User: What surface does this minibinder cover? Its target is the autoproteolytic subunit of bacterial DNA polymerase V.

Target sequence: MKEDNHTRVNAIWGFEARTSLEVPLFTAGISAGFPSPADDFIDARLDLNEFLIAHPAATFFVRVEGTSMIEAGIHPGDILIVDRALEAKPGSIVIAVIDGEFTVKRFHCAGGRRLLLAENPRFSPIEITEGMNAEVWGVVSYVIHRV

Starting binder: MPEPPYISPRAALEELLEDPSRSYVVRLRPDGRLVVVDADDPDEPPVVIDADPGAEDLRRRRRR

Reply: It covers a largely hydrophobic face that includes the target's L48, L52, F61 and I79, along with the target strands around W13 and Y142. All structures and binding effects here are inferred by computation, not observed.

User: What is the expected effect of the binder mutations V47→Y/A51→T/R62→F?

Reply: They are expected to diminish binding sharply, and no reliable pose emerges. In the binder's third strand, A51 rests against target Y142 and V47 grazes target I144 to R146, while loop residue R62 has no stable contact. Larger side chains may crowd the strand, but no single mutation can be blamed.

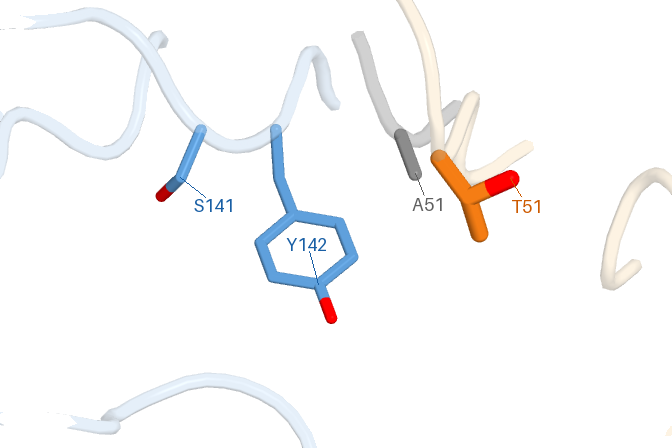
A51→T near target S141 and Y142, with the old side chain gray, the new one orange and target residues blue. The close-ups each come from a single predicted structure, whose polar contacts are dashed; the text follows the consensus of the predictions, so the two can differ.

User: What verdict would you give D50→N/A51→S?

Reply: Very unfavourable; predicted binding drops steeply, with no dependable pose. Binder D50 pairs with target V143 through its backbone, which asparagine could also do. Serine would put a hydroxyl against target Y142, perhaps a poor substitute for alanine's methyl.

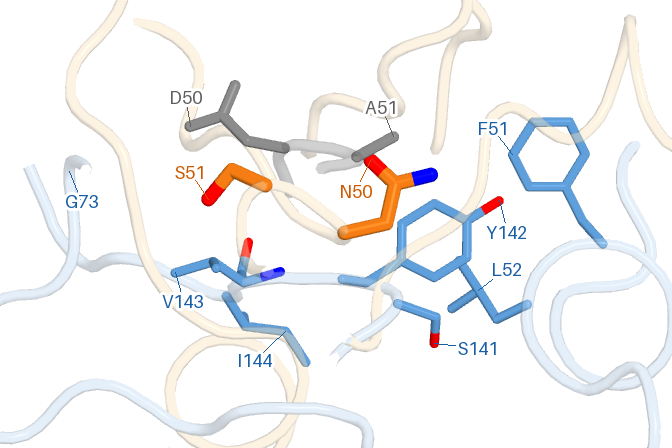
D50→N/A51→S overlaid on the earlier pose, near target Y142, V143 and I144.

User: How does I49→P/D52→I/R59→K stack up against the starting design?

Reply: Far behind in predicted binding, and the binder cannot be placed with confidence. Its I49 sits against target L52, Y142 and I144, and D52 pairs with the backbone of target S141. Proline lacks an amide hydrogen and distorts strands, making it the likeliest culprit.

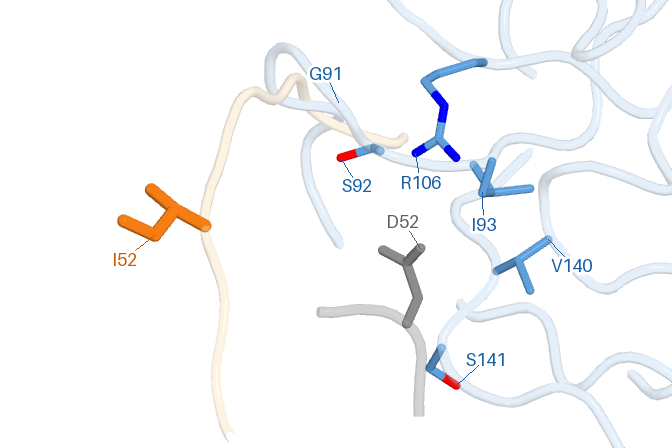
D52→I overlaid on the earlier pose, near target I93, V140 and S141.

User: What should P5→V/P9→W/V48→D do?

Reply: Binding is expected to weaken greatly, with no trustworthy pose. P9, in the binder's first helix, nestles among target F15, L48, L52 and F61, where tryptophan may not fit. Binder P5 lies on target W13 and V48 on target V147, so those changes could also cost packing.

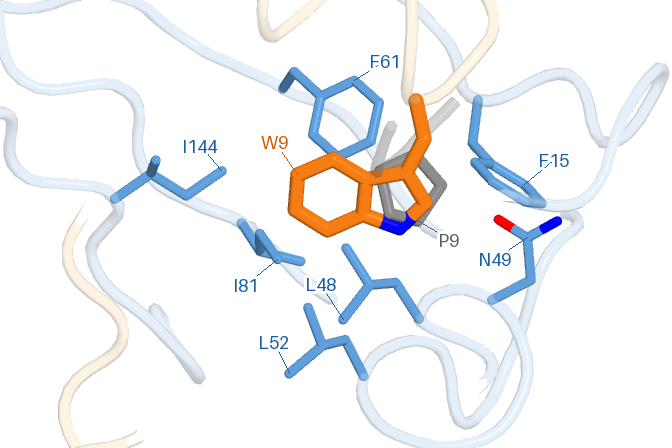
P9→W among target F15, L48, L52 and F61.

User: What is your verdict on I7→M/S8→N/V35→I?

Reply: Favourable; predicted binding goes up, and this design becomes the current lead. In the binder's N-terminal loop, M7 keeps isoleucine's packing on target W13 and F61 and its backbone bonds to target G14 and E16. N8 settles against target F15, where serine only brushed nearby residues. Second-strand position 35 loses target F41, so the gain plausibly comes from the loop.

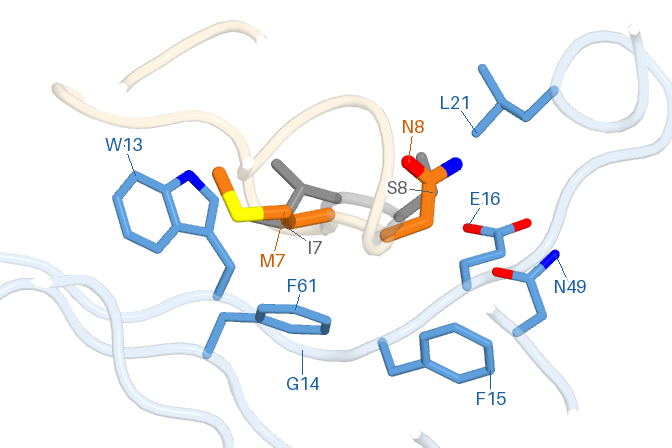
I7→M/S8→N beside target W13, F15 and F61.

User: How does P4→K/R59→E compare with the current lead?

Reply: Roughly level in the predictions, so neither is kept. Binder K4 leans on target W13, which proline only grazed. Loop position 59 has no lasting contact with either charge, which may be why the reversal matters little.

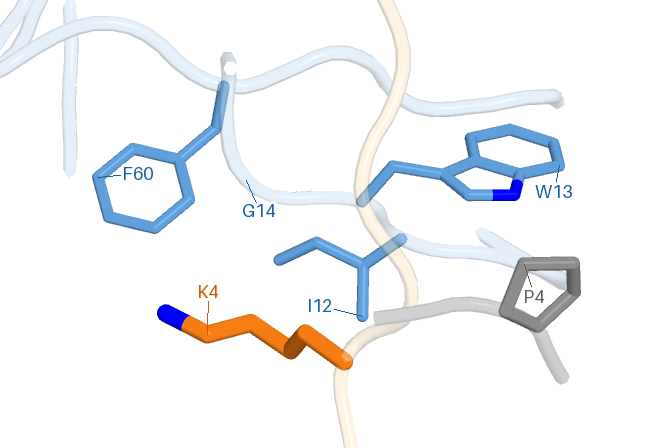
P4→K near target I12 and W13, with the old binder overlaid on the new pose.

User: What would you expect from P30→T/P53→E?

Reply: No real effect on binding is expected, and the lead stands. In a binder loop, T30 gains hydrogen bonds to target D40 and packs against target F41. However, E53 gives up proline's contact with target I93, and the third strand loses contacts with target H145. These changes may cancel.

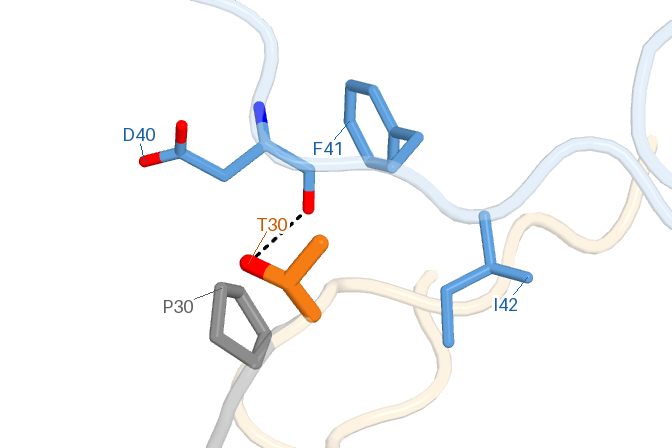
P30→T beside target D40, F41 and I42.

User: How would you judge P5→A/N8→H/L28→E?

Reply: Strongly unfavourable; modelled binding falls and the pose shifts. Binder A5 retains the backbone bond to target G14, but H8 touches target L21 instead of F15. In the first strand, L28 packs on target F51, whereas glutamate only skims other residues. Replacing that hydrophobic contact with a charge is a plausible cost.

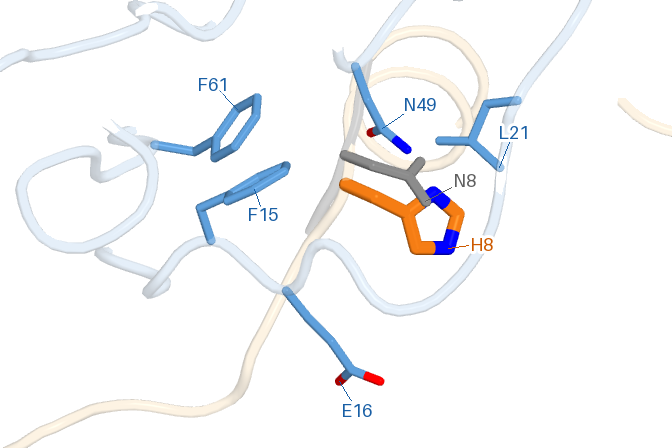
N8→H near target F15 and L21.

User: Where does A12→T/A39→L stand against the lead?

Reply: Far behind it in predicted binding, without a credible pose. Binder A12 faces target F61 and I79 from the first helix, while loop residue A39 has no regular partner. Threonine is branched, polar and less suited to helices, so it may fit that spot poorly.

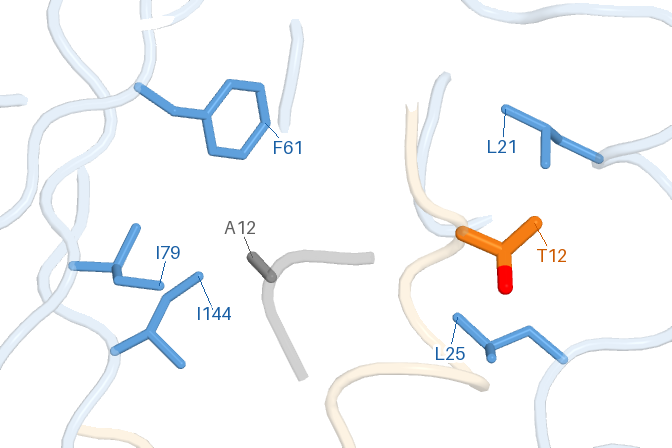
A12→T overlaid on the earlier pose, near target F61, I79 and I144.

User: What is the likely effect of L17→F/D50→S?

Reply: It is expected to enhance binding, and this becomes the current lead. Helix residue F17 reaches target R146, where leucine had no stable contact; aromatic rings pack well against arginine. Binder S50 loses aspartate's hydrogen bond to target H145 but keeps the backbone pairing with target V143. The pose also shifts, bringing binder V25 onto target P24 and binder P45 onto target V147, so neither mutation earns sole credit.

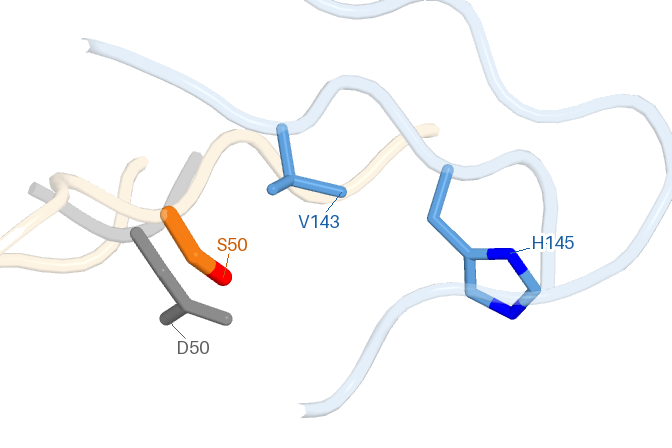
D50→S beside target V143 and H145.

User: And your verdict on Y24→F/L34→A/R61→L?

Reply: Unfavourable; computed binding goes down. L34, in the binder's second strand, packs against target L46 and F51, while alanine hardly reaches F51. That lost packing probably matters most, since binder position 24 only brushes target V23 and P24 either way, and position 61 stays unengaged.

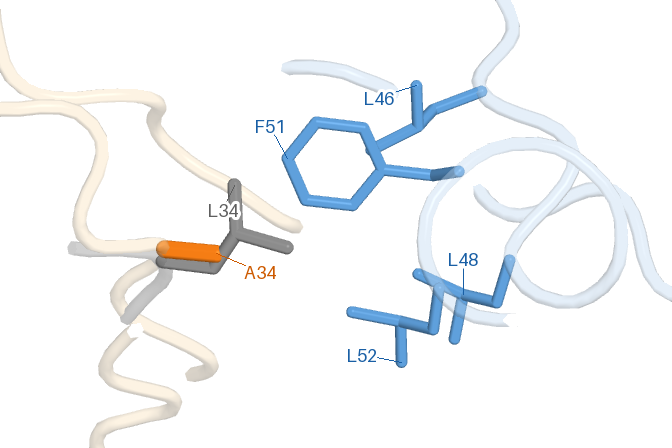
L34→A near target L46 and F51.

User: How does E15→D/D52→T measure up?

Reply: About level with the lead in predicted binding, so it is set aside. Helix residue D15 preserves the salt bridge to target R63, but the shorter side chain loses target I79. Just past the third strand, binder T52 adds hydrogen bonds to the backbone of target V140 and S141, perhaps compensating.

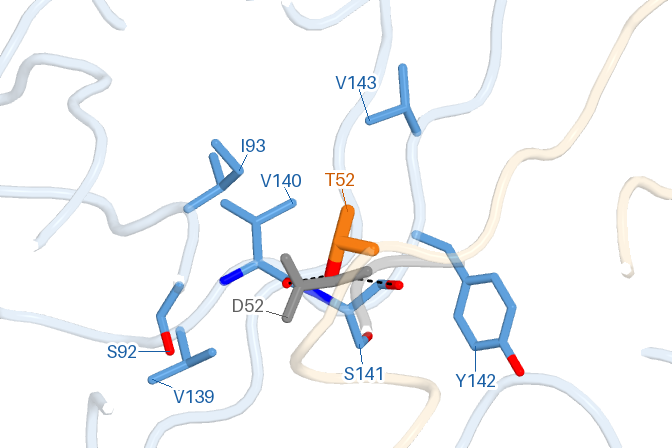
D52→T beside target V140 and S141.

User: What do you expect of E15→Q/L34→Q/I49→E?

Reply: Binding is expected to diminish greatly, and no convincing pose remains. Glutamine cannot form binder E15's salt bridge with target R63. Probably more serious, binder L34 and I49 turn polar where they meet the target's hydrophobic L46, F51, L52 and I144.

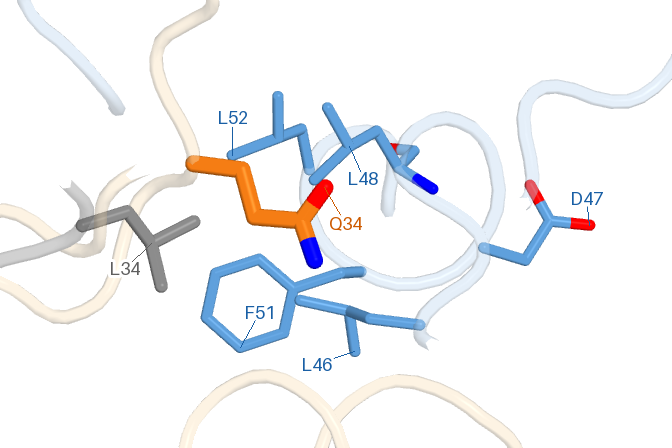
L34→Q overlaid on the earlier pose, near target L46, F51 and L52.

User: How would you rate L13→V/R59→L?

Reply: Unfavourable; predicted binding declines. Helix residue L13 lightly touches target L21 and L48, valine does not, and binder V25 and V26 lose packing on target P24 and L25. Binder L59 merely grazes target S141. Valine's shorter reach and lower helix preference may contribute.

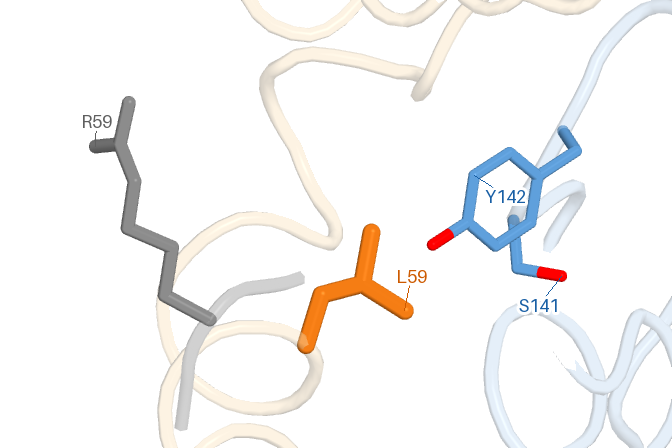
R59→L near target S141 and Y142, with the old binder overlaid on the new pose.

User: How does Y24→W/R61→A stack up?

Reply: Behind the lead in modelled binding. Like tyrosine, first-strand W24 only skims the target around V23, and binder position 61 still has no partner. The pose shifts, with binder P9 losing target F15 and binder P53 gaining packing, but the mutated residues' own contacts do not explain the decline.

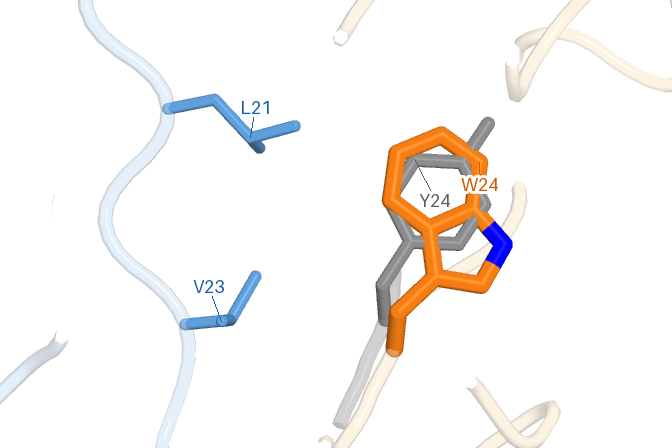
Y24→W near target L21 and V23.

User: What effect should P5→I/E15→D/V47→Q have?

Reply: A large loss of binding is expected, with no reliable pose. In the lead, binder P5 rests on target W13 and binder V47 on target R146. Since E15→D was tolerated alongside D52→T, suspicion falls on losing proline's rigidity or valine's strand preference.

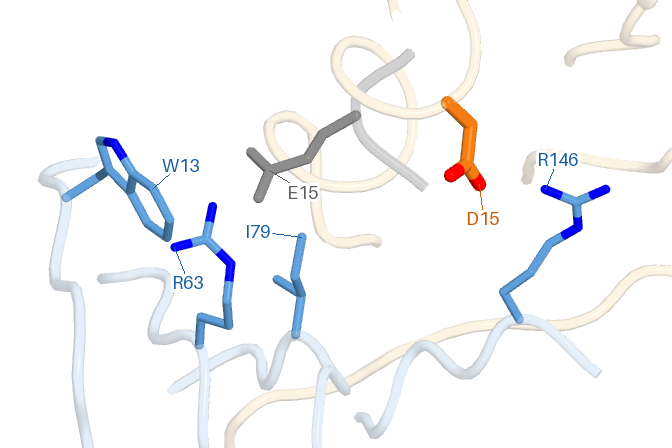
E15→D overlaid on the earlier pose, near target R63 and I79.

User: What verdict does E15→Q/E44→A get?

Reply: Neutral; predicted binding is essentially flat, and the lead is unchanged. Binder Q15 hydrogen-bonds to target R63 in place of the salt bridge and still packs on target I79. Loop residue A44 gives up glutamate's salt bridge with target R146. Neither charge pair appears essential.

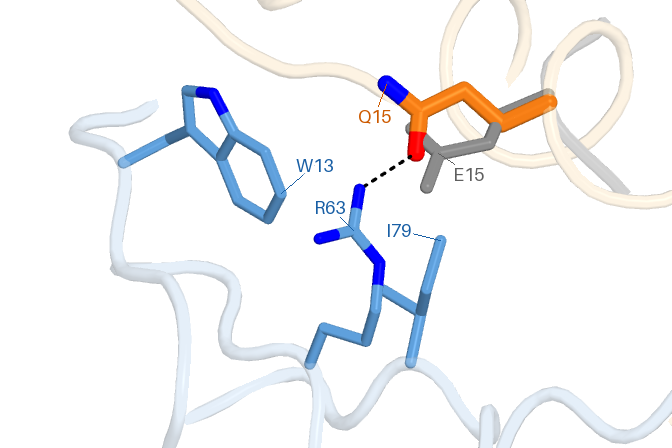
E15→Q beside target R63 and I79.

User: Which design is best overall, and what does this target want?

Reply: The best carries I7→M/S8→N/L17→F/V35→I/D50→S. It is predicted to bind far better than the starting design, with a confidently modelled interface.

Final binder: MPEPPYMNPRAALEELFEDPSRSYVVRLRPDGRLIVVDADDPDEPPVVISADPGAEDLRRRRRR

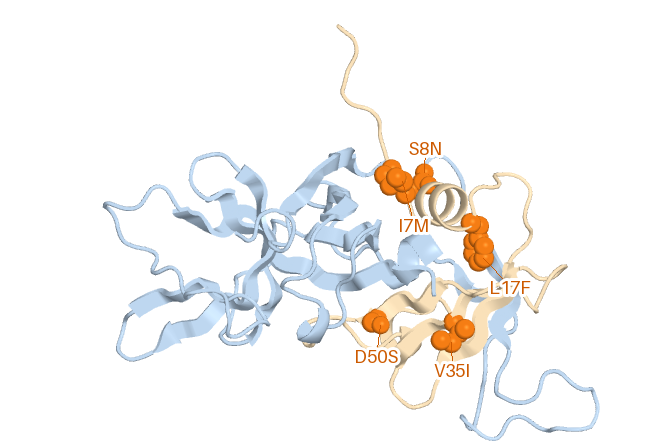
The whole final complex, target pale blue and binder pale orange, with side chains that differ from the start as orange spheres.

The predictions favor backbone pairing at two places: binder positions 46 to 52 along target S141 to V147, and binder M7 with target G14 and E16. They favor hydrophobic side chains at binder positions 7, 34 and 49, and compact ones at P9, A12 and A51. Binder N8 against target F15 and binder F17 against target R146 each belong to an improved design, though neither was tested alone. Binder position 15 accepts glutamate, aspartate or glutamine opposite target R63.

The predictions argue against proline within the pairing strand, bulk at positions 9 and 12, and short or polar replacements for L34 and I49, although each was tried only alongside other mutations. Extra hydrogen bonds at the edges of the interface bring no clear predicted gain.